# Minibinder variants against a Bacillus regulatory protein

Target, a Bacillus regulatory protein or one domain of it: MSFSHFEKQKAKLFSGVSTVTSNQNEATEKGKIPSMWSLYRERFPHKERQDMKRDTIALYSDYESEEYGAYTFSIGTFADQHEKAANVISLPASEYAVFVSRRGRIEEVVFETWQEIWTWAEKNLRTYTGDYEVYGEQAVNPENAQVAIYIAVDRKK

Starting design, a 91-residue minibinder: MSELEKKVYEAYKAFLEAMSPEQKKEFVETVKEVAEEGEENPLLFFIDVIAETMVRLAKSDDPSDEALFFMLYGLNGLAIALYFKLRKEAQ

The site combined the target's Ser15–Val20 strand, a helical face running from Lys32 to Arg43, and loops carrying Phe44, Asp62, Glu64, Ala86 and Asn87. The binder met it mainly with helices 3 and 4. All structures, and every judgment of stronger, weaker or unchanged binding, came from computation rather than measurement.

## 1. Met54→Phe/Asn76→Tyr

In the starting design, Met54 on helix 3 rested against target Leu39, while Asn76 on helix 4 hydrogen-bonded to the target's Ser18 backbone and Asn87. Against that design, the pair likely lost on binding by a wide margin and was dropped. No reliable pose emerged. Either ring may have crowded the interface, and tyrosine probably could not reproduce asparagine's short-reach hydrogen bonds.

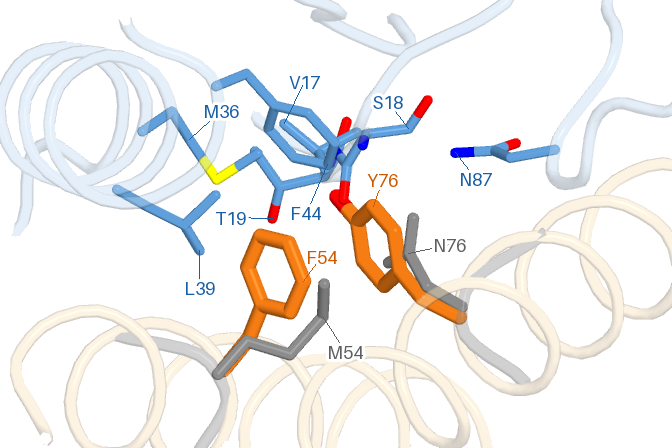
Met54→Phe/Asn76→Tyr overlaid on the earlier pose near target Ser18, Leu39 and Asn87, with old side chains gray, new ones orange and target residues blue. In every panel, a dashed line is a polar contact in that particular model; only those that persist from model to model count as bonds in the text.

## 2. Leu44→Ile

Leu44, on helix 3, lay against target Val20. Introducing isoleucine was predicted to raise binding greatly, and this variant became the running best. Ile44 kept the Val20 contact, and binder Ile80 gained one with target Thr72. Branching closer to the backbone may have seated the helices better against the strands.

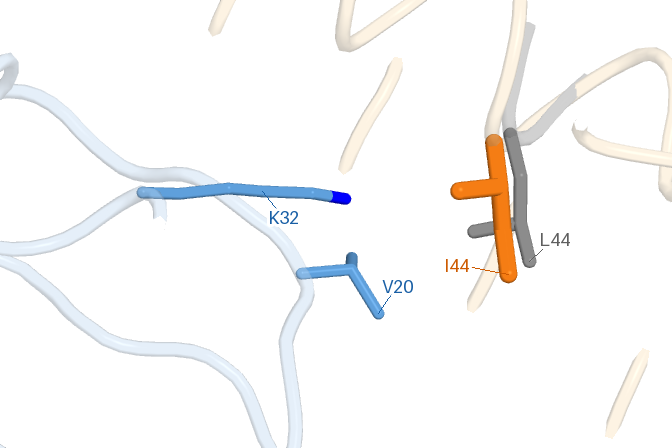
Leu44→Ile beside target Val20 and Lys32.

## 3. Asp48→Gly

Asp48, on helix 3, formed a salt bridge with target Lys32. For its mutation to glycine, the computed consequence was much worse binding, so aspartate stayed. The variant could not be placed with confidence. Glycine removed the negative charge and may also have loosened the helix.

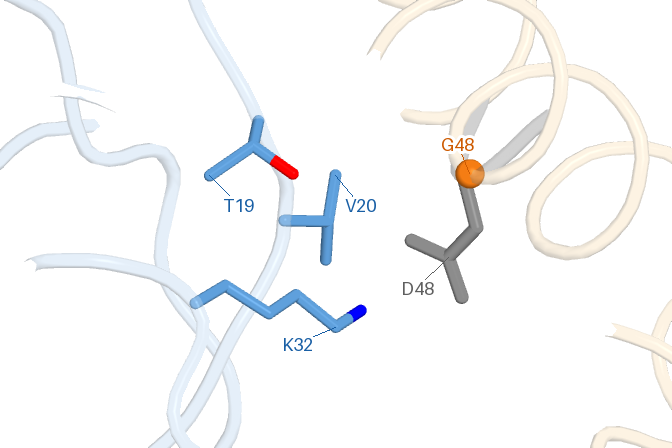
Asp48→Gly overlaid on the earlier pose near target Thr19, Val20 and Lys32.

## 4. Asp48→Pro

The same partner of target Lys32 was next replaced with proline. Against the running best, the mutation likely lost heavily on binding, and no dependable pose was found. Proline can kink a helix, but both substitutions removed the carboxylate, making the missing salt bridge a plausible common cause.

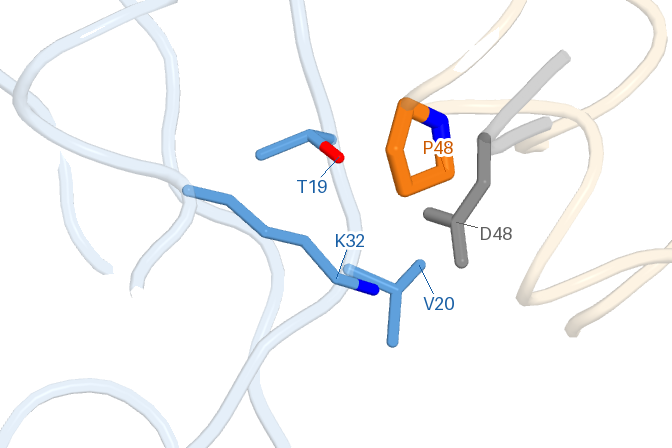
Asp48→Pro superimposed on the earlier pose, with target Thr19, Val20 and Lys32.

## 5. Gly74→Gln

Gly74, on helix 4, only grazed target Asn87. Introducing glutamine was expected to raise binding, and it joined Ile44 in the running best. Gln74 merely brushed target Ala86 and Asn87, so contacts did not explain the gain.

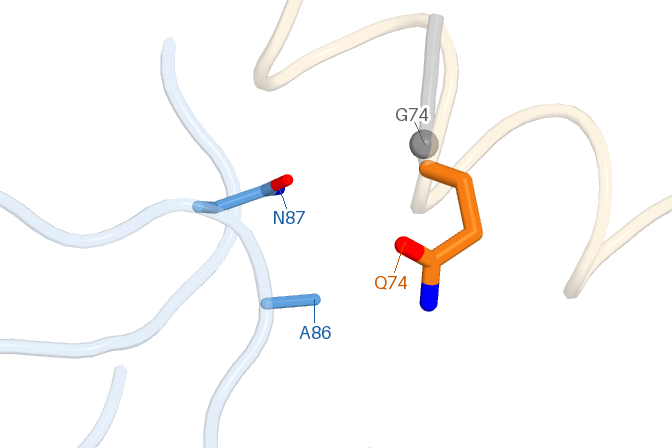
Gly74→Gln beside target Ala86 and Asn87.

## 6. Ser60→Asp

Ser60, in the loop between helices 3 and 4, made a backbone hydrogen bond to target Arg43. With aspartate there, modelled binding worsened sharply, and serine was kept. The pose was uncertain. Although an acid near arginine might look attractive, it may have disturbed the loop shape that presented the backbone.

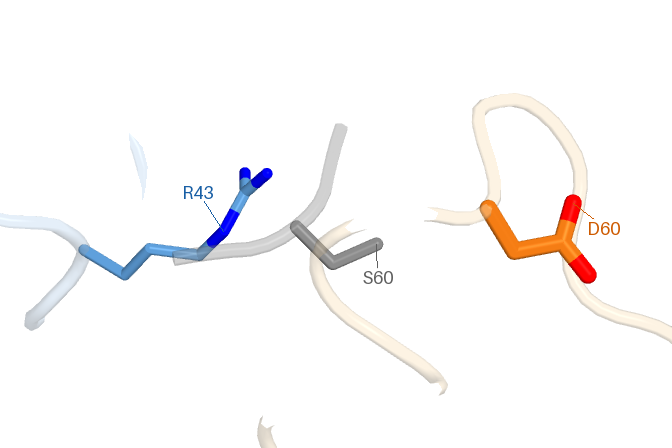
Ser60→Asp laid onto the earlier pose beside target Arg43.

## 7. Val55→Tyr/Ala58→Asn

On helix 3, Val55 touched target Ser35, while Ala58 nestled against target Glu42 and Arg43 and bonded to the latter through its backbone. Against the running best, the pair likely bound far less well and was set aside. Tyr55 lay on target Leu39, Asn58 touched and hydrogen-bonded to Arg43, and binder Met54 lost a contact with target Val17. One or both larger side chains may have fitted poorly against the target helix, despite the hydrogen bond.

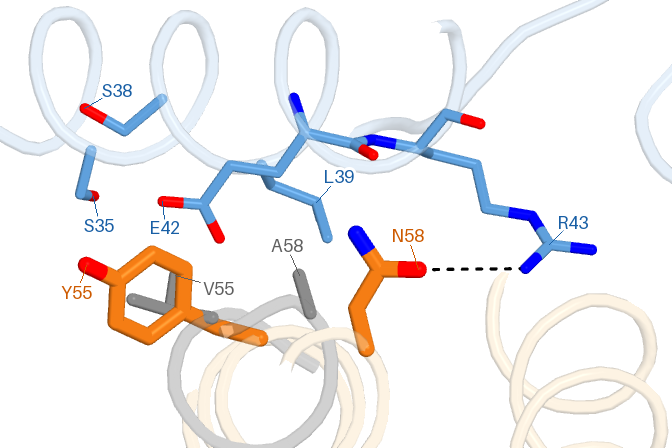
Val55→Tyr/Ala58→Asn facing target Ser35, Leu39, Glu42 and Arg43.

## 8. Gln74→Pro

Gln74 sat at the fringe of target Ala86 and Asn87. Introducing proline was predicted to leave binding about the same, so glutamine remained. Pro74 skimmed the same residues, and binder Met54 again lost target Val17, suggesting that contact was dispensable. Because proline usually suits helices poorly, the tie also argued against simple helix stabilization as the explanation for round 5.

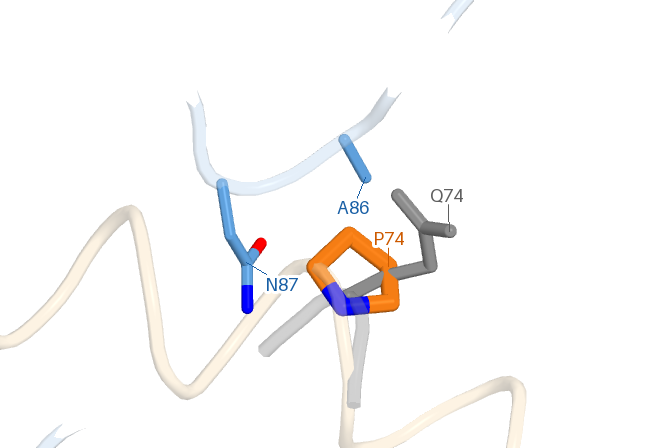
Gln74→Pro next to target Ala86 and Asn87.

## 9. Tyr73→Glu/Ile80→Gln

On helix 4, Tyr73 hydrogen-bonded to target Ser15, contacted target Gly16, Phe44, Ala86 and Asn87, and made a backbone hydrogen bond to Asn87. Ile80 covered target Ser18, Thr19 and Thr72. The predicted consequence of mutating both was far weaker binding, and neither mutation was kept. No trustworthy pose resulted. Flexible polar side chains probably gave up packing along the strands, though the two effects could not be separated here.

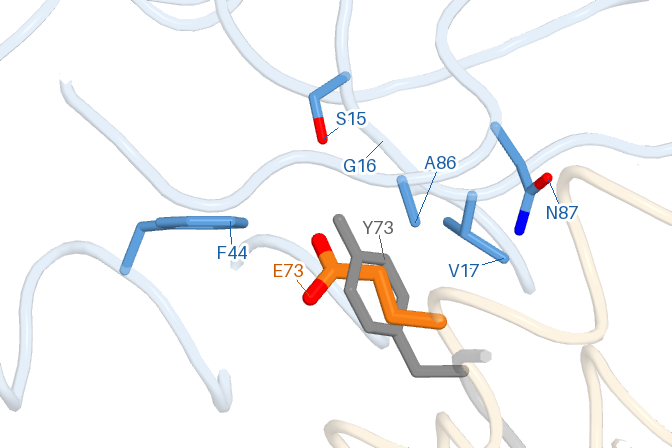
Tyr73→Glu among target Ser15, Gly16, Val17, Phe44, Ala86 and Asn87.

## 10. Lys59→Gly/Asn76→Ser

Lys59, on helix 3, scarcely reached target Glu42, while Asn76 hydrogen-bonded to the backbone of target Ser18. Against the running best, this pair likely lost a great deal of binding, and its placement was unresolved. Serine may have been too short to reach the strand, or glycine may have frayed the helix. As in round 1, Asn76 was not mutated alone.

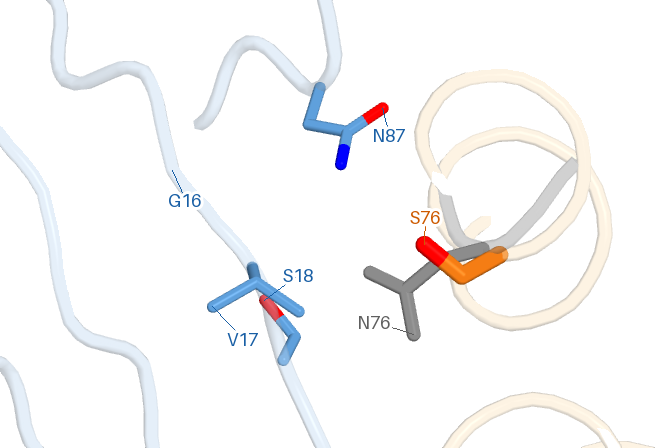
Asn76→Ser overlaid on the earlier pose near target Gly16, Val17, Ser18 and Asn87.

## 11. Ile80→Tyr

Ile80 sat against target Ser18, Thr19 and Thr72. Introducing tyrosine was expected to lower binding steeply, so isoleucine stayed. The variant had no convincing pose. Together with round 9, this suggested a spot suited to a compact hydrophobic side chain, with little room for a ring.

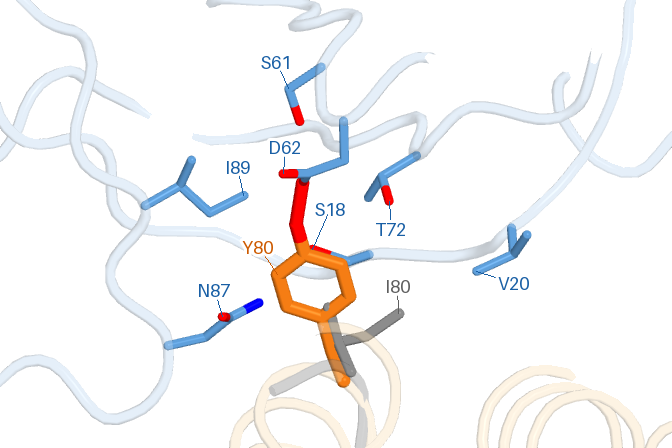
Ile80→Tyr near target Ser18, Val20, Asp62 and Thr72.

## 12. Tyr73→Lys

Tyr73 bridged the target's strand at Ser15 and Gly16 and its loops at Phe44, Ala86 and Asn87. With lysine as the sole mutation, computed binding worsened greatly, and tyrosine was retained. No binding mode could be assigned reliably. Like glutamate earlier, lysine lacked the flat ring and hydroxyl, which pointed to lost packing and hydrogen bonding more than to the sign of the charge.

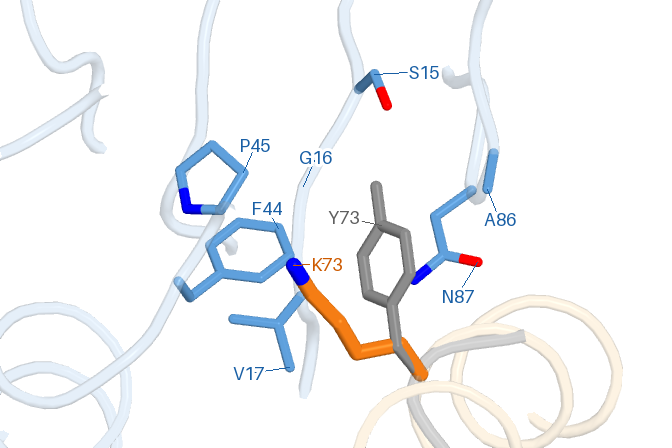
Tyr73→Lys superimposed on the earlier pose among target Ser15, Gly16, Phe44, Ala86 and Asn87.

## 13. Lys59→Ile/Arg87→Asp

Lys59 made only glancing contact with target Glu42. Binder Arg87, on helix 4, hydrogen-bonded to the target's Asp62 backbone and leaned on its Glu64. Against the running best, the pair likely fell far behind on binding, with no clear pose. Aspartate may have been repelled by the acidic loop, although a cost from losing Lys59 could not be excluded.

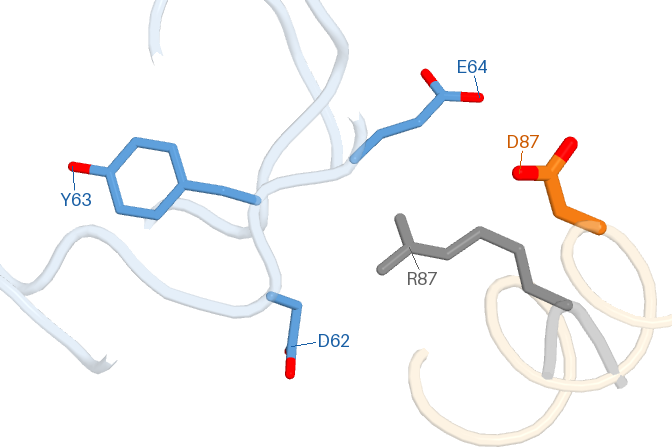
Arg87→Asp beside target Asp62, Tyr63 and Glu64.

## 14. Ile44→Leu/Val55→Met

Ile44 contacted target Val20, and Val55 contacted target Ser35. Introducing both mutations was predicted to lower binding substantially, and neither was carried forward. Leu44 still met Val20, and Met55 reached target Ser35 and Leu39. Binder Arg87 gained a salt bridge with target Glu64, while binder Met54 lost target Val17. Undoing round 2 could have accounted for the drop, though extra bulk at position 55, also present in round 7, may have contributed.

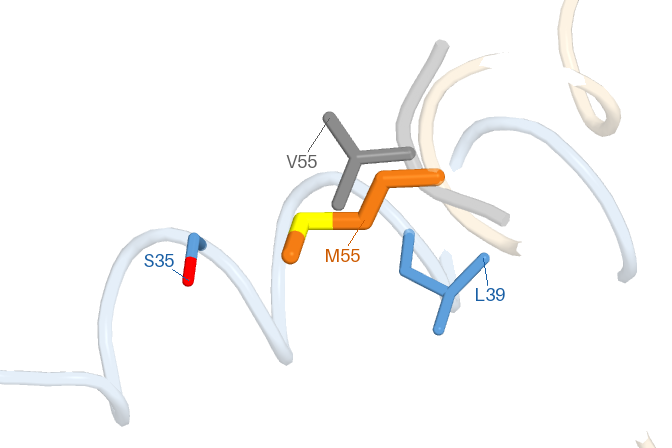
Val55→Met facing target Ser35 and Leu39.

## 15. Asp48→Ile/Phe84→Gln

Asp48 paired with target Lys32, and Phe84, on helix 4, lay against target Asp62. The modelled consequence of this pair was much poorer binding, leaving the running best unchanged. The pose remained undetermined. Given rounds 3 and 4, loss of the salt bridge was the likelier cause.

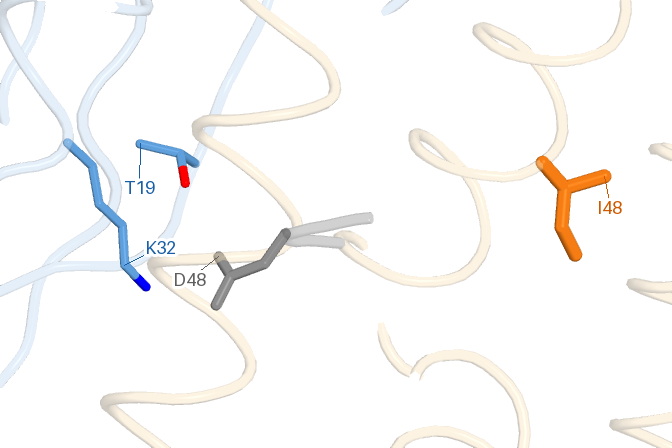
Asp48→Ile laid onto the earlier pose near target Thr19 and Lys32.

## 16. Phe70→Asp/Phe84→Gln

In the running best, Phe70 on helix 4 touched target His46, and Phe84 touched target Asp62. Against that design, the pair likely won on binding by a large margin, and both mutations were kept. Asp70 made no lasting target contact, while Gln84 stayed against Asp62 and added a hydrogen bond to target Thr72. Nearby, target Glu64 gained a hydrogen bond from binder Tyr83 and a salt bridge from binder Arg87, and binder Lys88 formed a salt bridge with target Asp62.

Glutamine may have let helix 4 engage the acidic loop more fully, but neither mutation was tested alone. The result did suggest that Gln84 had not driven the loss in round 15.

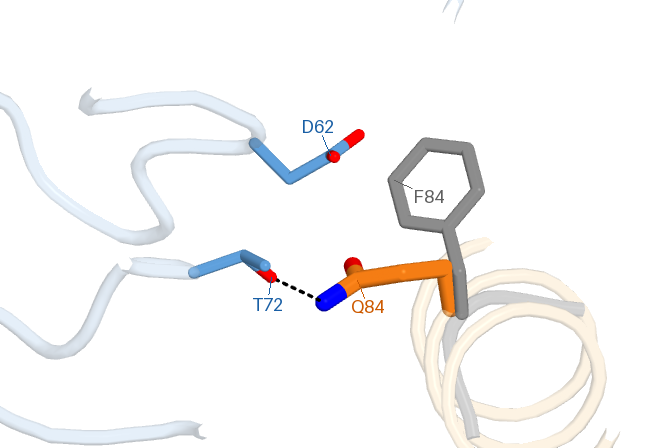
Phe84→Gln beside target Asp62 and Thr72.

## The overall best and what the target wants

The best design carried Leu44→Ile/Phe70→Asp/Gly74→Gln/Phe84→Gln and was predicted to bind far better than the start, with a confidently modelled interface.

Its sequence: MSELEKKVYEAYKAFLEAMSPEQKKEFVETVKEVAEEGEENPLIFFIDVIAETMVRLAKSDDPSDEALFDMLYQLNGLAIALYQKLRKEAQ

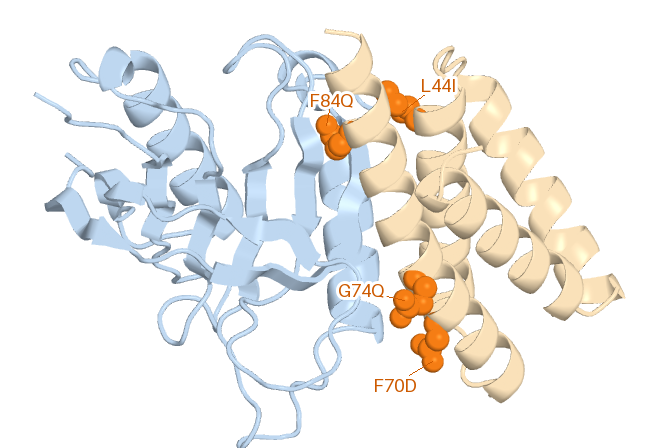
The whole final complex, with the target pale blue, the binder pale orange and side chains that differ from the start as orange spheres.

On binder helix 3, the predictions favored isoleucine over leucine at 44, against target Val20, and aspartate at 48, opposite target Lys32. They also favored keeping Ser60 in the following loop. Paired mutations gave more tentative support to Met54 and a compact Val55 over target Leu39, and to a small Ala58, whose backbone joined that of Leu57 in bonding to target Arg43.

On helix 4, they favored the ring and hydroxyl of Tyr73, the compact hydrophobic Ile80 and, less certainly, the Asn76 amide facing the target's strand backbone. Toward target Asp62, Glu64 and Thr72, the preferred combination offered hydrogen-bond donors and positive charges: Tyr83, Gln84, Arg87 and Lys88. Binder position 70 needed no aromatic ring in that combination, and position 74 did about equally well with glutamine or proline.

The predictions argued against removing Asp48, putting an acid at 60, charging position 73 or placing tyrosine at 80. On paired evidence alone, they also disfavored added bulk against the target helix and a negative charge at binder position 87.